# Editing a minibinder against ribosomal protein uS4

Our target was uS4, a protein of the small ribosomal subunit. The site was a largely helical surface where a row of basic side chains ran beside a small hydrophobic patch.

The target sequence: MALGSNTKFYETPNHPFQGERIADEANLIGRYGLKNKEELWRAQSELRGYRREARKLLGSAGEHETESEEFLARLKRYGILNEQDQLDDVLSLDVTDVLERRLQTVVYRKGYANTPEQARQFIVHGHIVLDDARVTRPGMTVETAVESSVGFDEHSSLSDELHPERAEAQE

The starting minibinder, 68 residues long: DRAERMRYLKRIFEKEFSKLSDRDERRELLREYLEVLYEQRDEEDDEEGRELLEEFIRYIEELLEEYQ

Folding the sequences together gives this model.
Amino acid sequence: MALGSNTKFYETPNHPFQGERIADEANLIGRYGLKNKEELWRAQSELRGYRREARKLLGSAGEHETESEEFLARLKRYGILNEQDQLDDVLSLDVTDVLERRLQTVVYRKGYANTPEQARQFIVHGHIVLDDARVTRPGMTVETAVESSVGFDEHSSLSDELHPERAEAQE
Amino acid sequence: DRAERMRYLKRIFEKEFSKLSDRDERRELLREYLEVLYEQRDEEDDEEGRELLEEFIRYIEELLEEYQ
């Protein structure tokens, strides 16, 4: 191992890769307005699950064509894969592909909030609807078919585009 | 058929593997592959399918020896 007797692969709190991973995690938490490392680890775990399923299906001898189609259809429904993507394209996904599908991120990308943190607050306080139902979970997955239905509850004062707390995005 | 399937699986794996340069990341990928492959082998009832999986397992296990 590159870590010698002192810095030690198997004791390796100062492994350079590990330090870079910690910095990368902090960057992702900040960029996506995540509450803590646990939200990031849940997205990473979800990605690992998708990659594991893809490897399983790629390794199967023949009779999993229906399972592969259903798996791909699910990821395309989630907006994680494009319509032309195939099973091996799952192995090229990154955790940001998962994070982009969070309701918090979708609300921010649509321009309803100035920051991902504000988007989270709007969701938690009940100002956001999806398919005409109030949704309060910032981390829920927004499926492609209902993404256009994400918006403000009509009874929220934030439904007024001129509200002082709305995105100042007339800019 | 089987040989072609094996070459395909190796090609897919090698594409993923070549993107990694860090030894710890490579070792982790190899272990992740083996975890799935062992489960599939244990669940596979078809003899030809099992032989394919065992061949791929051996290939990954041999690589892993270089990263232990």

On the target, keep in mind Arg51, Arg52, Arg55 and Lys56, which supplied the positive charge, and Leu58 and Leu91, which made the hydrophobic patch. A run of small residues, Gly59 to Gly62, led on to Glu63. The starting binder met this site mainly with its first two helices.

All the structures here came from models, and every effect on binding was computed from them rather than measured. Each mutant carried one edit and was compared with the best design up to that point, which I'll call the reference.

## Glutamate in place of Gln40

With glutamate in place of Gln40, predicted affinity was lower. The glutamine, on the binder's second helix, had rested against target Lys56 and hydrogen-bonded to its backbone. Glutamate cannot donate such a bond, which may have mattered, but the mutant could not be placed reliably.

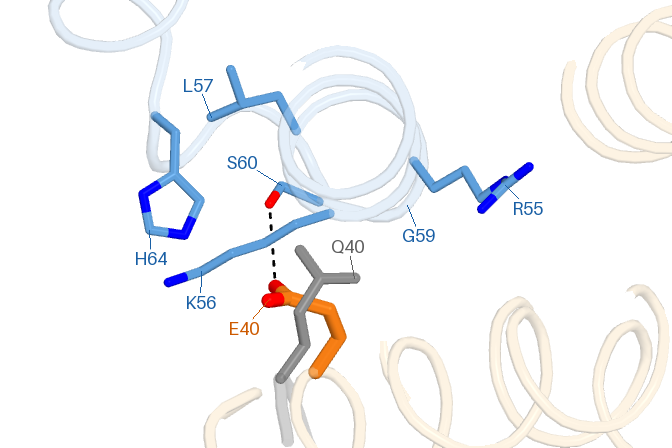
Glutamate (orange) in place of binder Gln40 (gray), with target residues including Lys56, Gly59 and Ser60 in blue. These views use one predicted model apiece and draw its polar contacts as dashes; the discussion ignores those that don't recur across predictions.

## Tyrosine in place of Glu16

On the first helix, tyrosine in place of Glu16 was predicted to be very harmful. The glutamate had formed salt bridges with target Arg51 and Arg55 while touching Leu91. No dependable pose emerged, but a bulky neutral ring presumably could not replace that charge pairing.

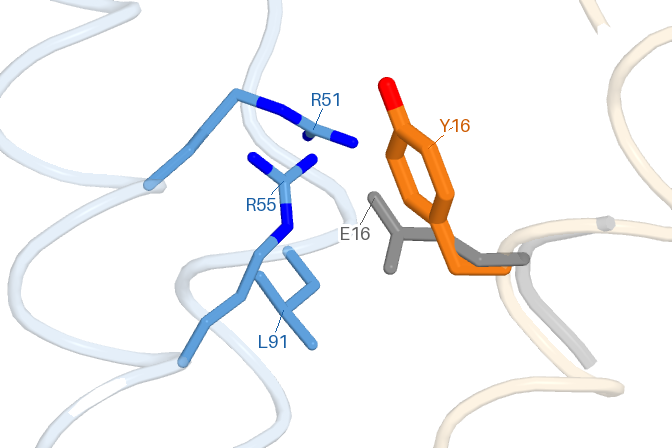
Tyrosine in place of Glu16, overlaid on the earlier pose beside target Arg51, Arg55 and Leu91.

## Leucine in place of Asp24

Leucine in place of Asp24, early in the second helix, was predicted to be harmless, with no clear gain, so the reference stood. It kept the contact with target His15 but lost the hydrogen bond, while binder Arg5 gained contact with target Ala61. That hydrogen bond apparently contributed little.

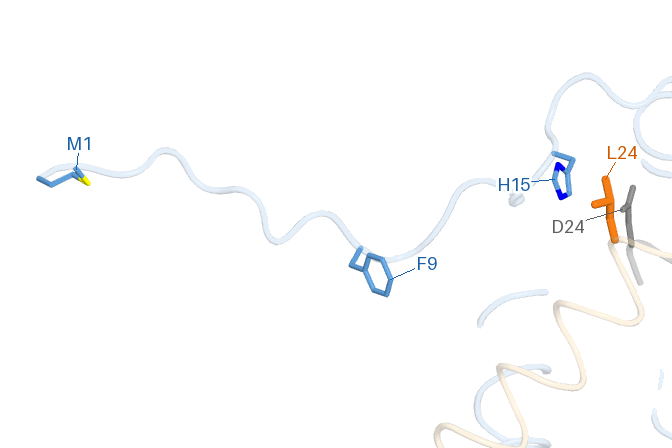
Leucine in place of Asp24, with target Met1, Phe9 and His15.

## Glutamine in place of Leu29

The mutant with glutamine in place of Leu29 ranked far lower. This second-helix leucine had only grazed target Arg55, and the mutant's pose was uncertain, so the contacts did not explain the loss. Perhaps the leucine supported the binder's own hydrophobic core.

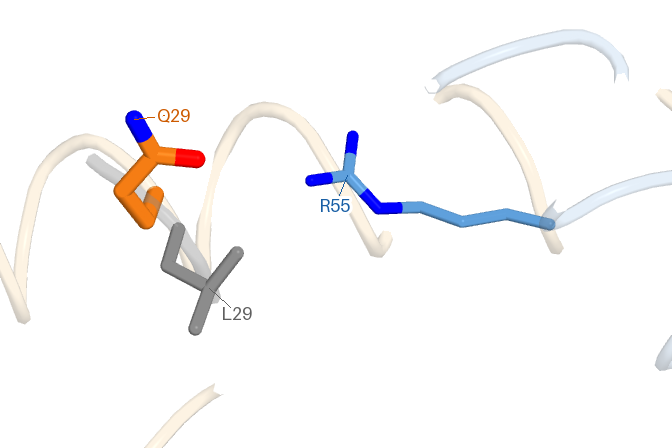
Glutamine in place of Leu29, overlaid on the earlier pose near target Arg55.

## Tyrosine in place of Asp24

Tyrosine in place of Asp24 left predicted affinity about the same and was not kept. The ring lay against target Phe17, whereas the aspartate had engaged His15. With acidic, aliphatic and aromatic side chains faring alike, this position looked tolerant.

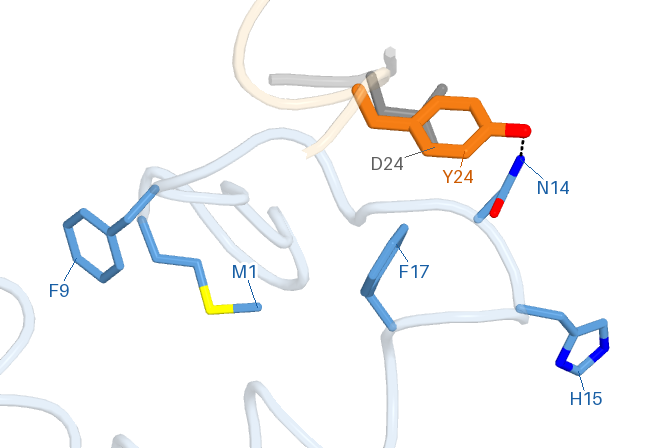
Tyrosine in place of Asp24, with target residues including His15 and Phe17.

## Tryptophan in place of Tyr33

Tryptophan in place of Tyr33 was computed to be favorable, and this mutant became the reference. Both rings, projecting from the second helix, lay against target Arg55. Elsewhere, binder Arg5 reached target Ala61 and binder Ile12 reached target Leu58, although Gln40 lost its packing against target Lys56. The broader indole may have covered the arginine and its hydrophobic surroundings more fully.

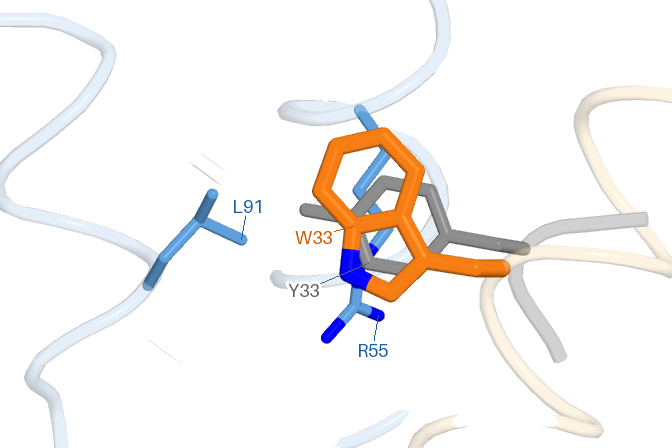
Tryptophan in place of Tyr33, beside target Arg55 and Leu91.

## Phenylalanine in place of Leu52

Adding phenylalanine in place of Leu52 gave a mutant predicted to bind more tightly, and it was carried forward with Trp33. The leucine, on the third helix, had made no consistent target contact, and the ring just brushed target Gly59. Binder Gln40 regained its packing against target Lys56, while binder Glu39 lost a salt bridge to that lysine. These small changes offered no clear explanation, though better packing within the binder was possible.

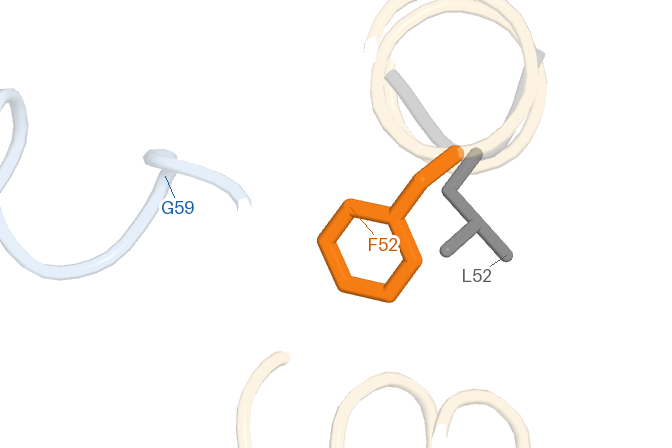
Phenylalanine in place of Leu52 near target Gly59, with the old binder overlaid on the new pose.

## Aspartate in place of Trp33

Predicted affinity was far lower with aspartate in place of Trp33. In the reference, the tryptophan touched both target Arg55 and Leu91, and without it no trustworthy pose was found. You might expect an acid to suit an arginine, but this spot seemed to need the surface of a ring.

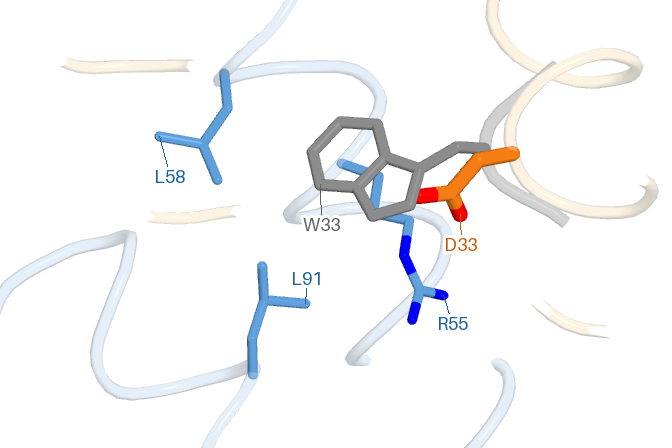
Aspartate in place of Trp33, overlaid on the earlier pose with target Arg55, Leu58 and Leu91.

## Phenylalanine in place of Gly49

Phenylalanine in place of Gly49, on the third helix, was computed to be unfavorable. The glycine had no lasting target contact, and the ring scarcely reached target Gly59. The binder shifted, bringing its Tyr8 against target Leu58 and its Glu39 into a salt bridge with target Lys56, while Gln40 stopped packing against that lysine. There may have been too little room for a ring.

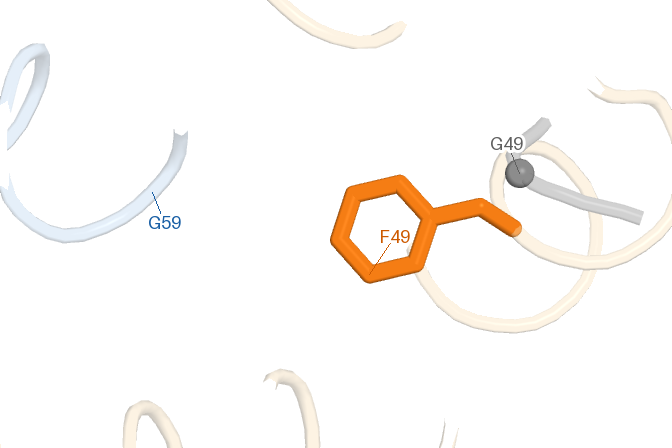
Phenylalanine in place of Gly49 near target Gly59, with the old binder overlaid on the new pose.

## Glutamine in place of Trp33

With glutamine in place of Trp33, the design was predicted to bind much more weakly. The ring that had covered target Arg55 and Leu91 was gone, and the pose was again unreliable. Because glutamine is neutral, this suggested that aspartate's charge had not been the whole problem: both edits removed a large aromatic surface.

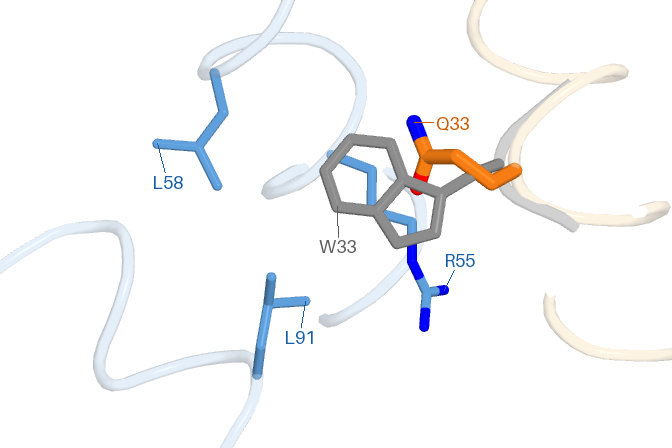
Glutamine in place of Trp33, overlaid on the earlier pose with target Arg55, Leu58 and Leu91.

## Tryptophan in place of Glu39

Tryptophan in place of Glu39 ranked far lower than the reference. This second-helix glutamate had by now paired with target Arg52. The tryptophan leaned on target Lys56 instead, and binder Val36 also lost touch with Arg52. The new packing apparently could not repay the loss of both interactions with that arginine.

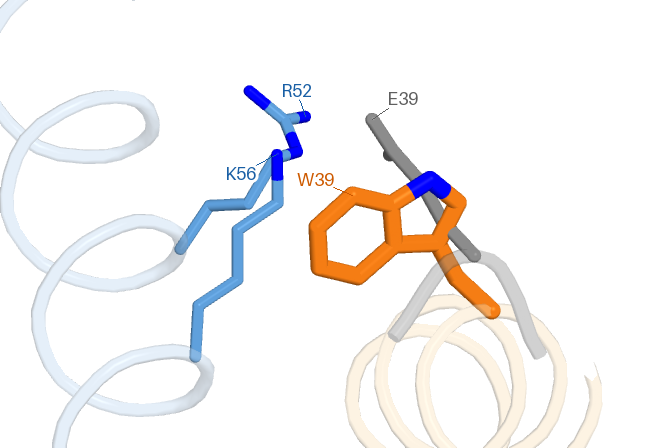
Tryptophan in place of Glu39, with target Arg52 and Lys56.

## Phenylalanine in place of Val36

One helical turn back, phenylalanine in place of Val36 was computed to be strongly unfavorable. Valine had nestled against target Arg52, Arg55 and Lys56, and the ring kept only the latter two. The pose moved, separating binder Leu9 from target Leu58 and costing Gln40 both its hydrogen bond and its packing with target Lys56. New contacts from binder Arg5 to target Gly59 and from binder Glu32 to target Arg51 did not compensate. The ring was probably too large for this snug position.

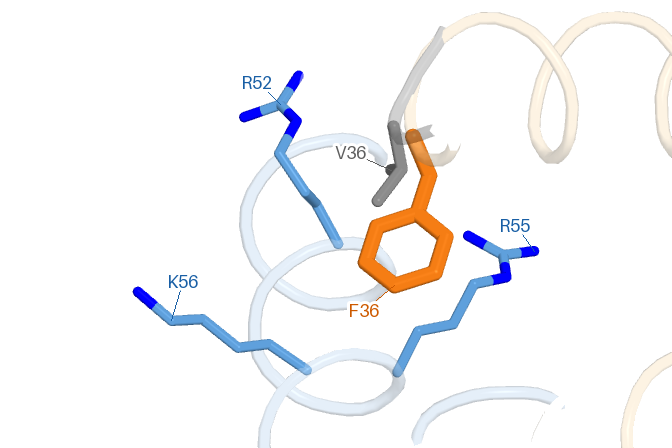
Phenylalanine in place of Val36 near target Arg52, Arg55 and Lys56, with the old binder overlaid on the new pose.

## Histidine in place of Gln40

Histidine in place of Gln40 was predicted to be harmful. It made only glancing contact with target Lys56, Gly59 and Ser60, and the hydrogen bond to the Lys56 backbone disappeared. Taken with the glutamate mutant, this suggested that both glutamine's reach and its amide mattered.

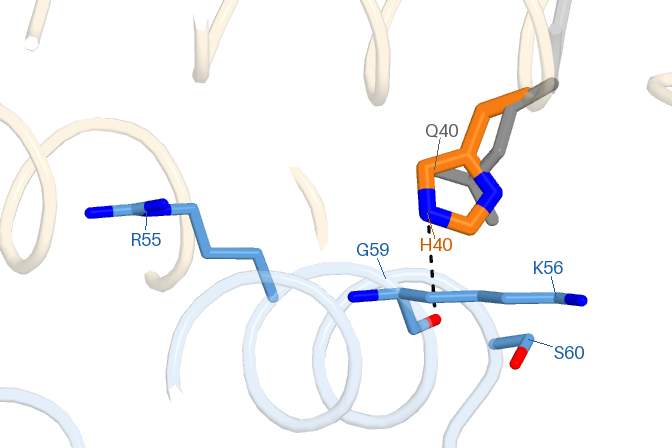
Histidine in place of Gln40 near target Lys56, Gly59 and Ser60, with the old binder overlaid on the new pose.

## Glutamine in place of Glu16

Glutamine in place of Glu16 lowered predicted affinity. It still touched target Leu91, but the salt bridges to Arg51 and Arg55 were gone. Notice that the two side chains have nearly the same shape, so the loss pointed to charge.

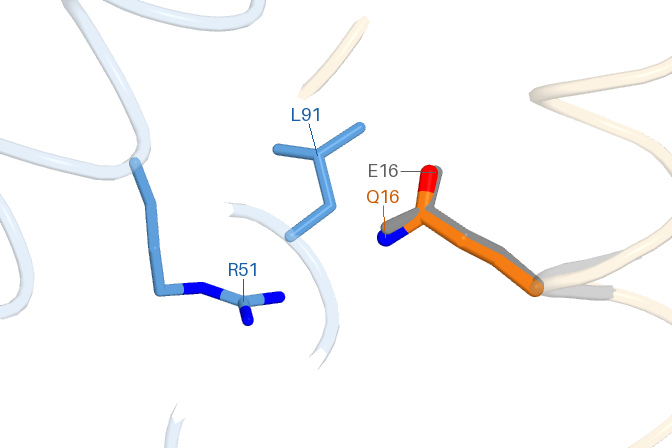
Glutamine in place of Glu16 near target Arg51 and Leu91, with the old binder overlaid on the new pose.

## Tryptophan in place of Arg5

Tryptophan in place of Arg5 was predicted to be helpful, and it joined Trp33 and Phe52 in the reference. Near the start of the first helix, the arginine had touched target Ala61, whereas the indole covered both Ala61 and Gly62. The binder also shifted: its Arg2 formed a salt bridge with target Glu63, Trp33 reached target Leu58, and Phe52 reached target Ala61. Small loop residues leave backbone accessible to a flat ring, although the gain may have come as much from the new pose.

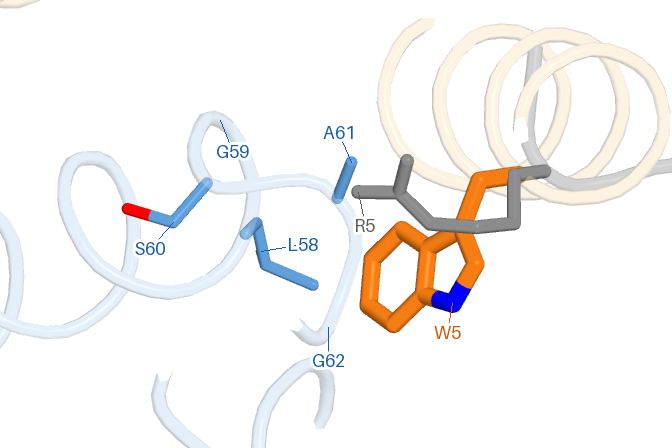
Tryptophan in place of Arg5, beside the target stretch from Leu58 to Gly62.

## Aspartate in place of Glu16

The mutant with aspartate in place of Glu16 was predicted to bind more weakly. In a shifted pose, it kept the salt bridge to target Arg51 but lost both Arg55 and Leu91. Aspartate has the same charge and is one carbon shorter, so length seemed to matter as well.

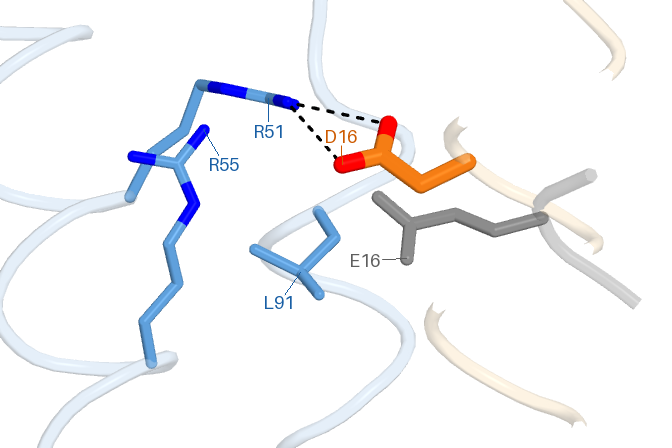
Aspartate in place of Glu16, with target Arg51, Arg55 and Leu91.

## Tyrosine in place of Leu20

Tyrosine in place of Leu20 ranked about level with the reference and was not adopted. The leucine, in the loop after the first helix, had no regular contact with the target, and the tyrosine only skimmed target Arg51, probably too lightly to matter.

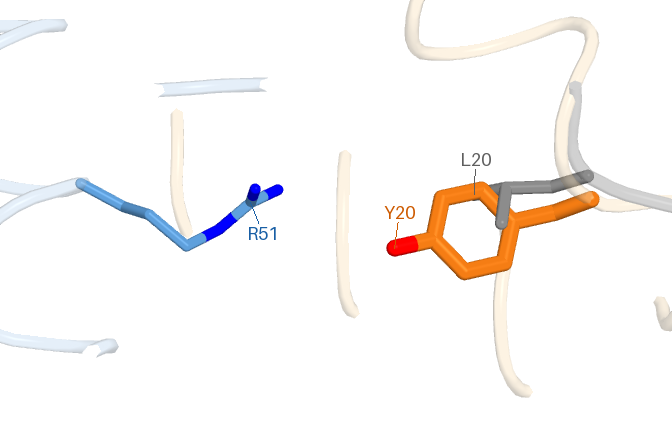
Tyrosine in place of Leu20, near target Arg51.

## The resulting design and what the predictions favored

The best design overall carried tryptophan in place of Arg5, tryptophan in place of Tyr33 and phenylalanine in place of Leu52. It ranked far higher than the starting binder, and its interface was modelled with confidence.

Its sequence: DRAEWMRYLKRIFEKEFSKLSDRDERRELLREWLEVLYEQRDEEDDEEGREFLEEFIRYIEELLEEYQ

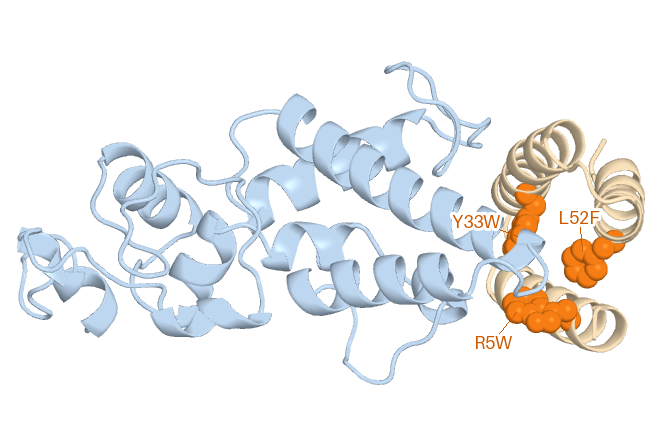
The whole final complex, with the target in pale blue, the binder in pale orange and the side chains that differ from the start as orange spheres.

So what did this target want? First, the predictions favored acids facing its arginines. Binder Glu16 bridged target Arg51 and Arg55 and appeared to need both its charge and its length. Binder Glu39 paired with target Arg52. Binder Glu32 and Glu35 added salt bridges to Arg55 and Arg52, respectively, although neither was edited.

Second, they favored aromatic rings at particular binder positions: Trp33 across target Arg55, Leu58 and Leu91, Trp5 over target Ala61 and Gly62, and Phe52 beside target Gly59 and Ala61. Around these, they preferred a compact Val36 among the basic side chains, Gln40 hydrogen-bonding to target Ser60 and the Lys56 backbone, and a hydrophobic Leu29.

Binder positions 20 and 24 tolerated the edits tried without benefiting. The changes to avoid, according to the predictions, were smaller polar residues at 33, a polar residue at 29, replacing the glutamates at 16 and 39 or the glutamine at 40, and bulky rings at 36 or 49.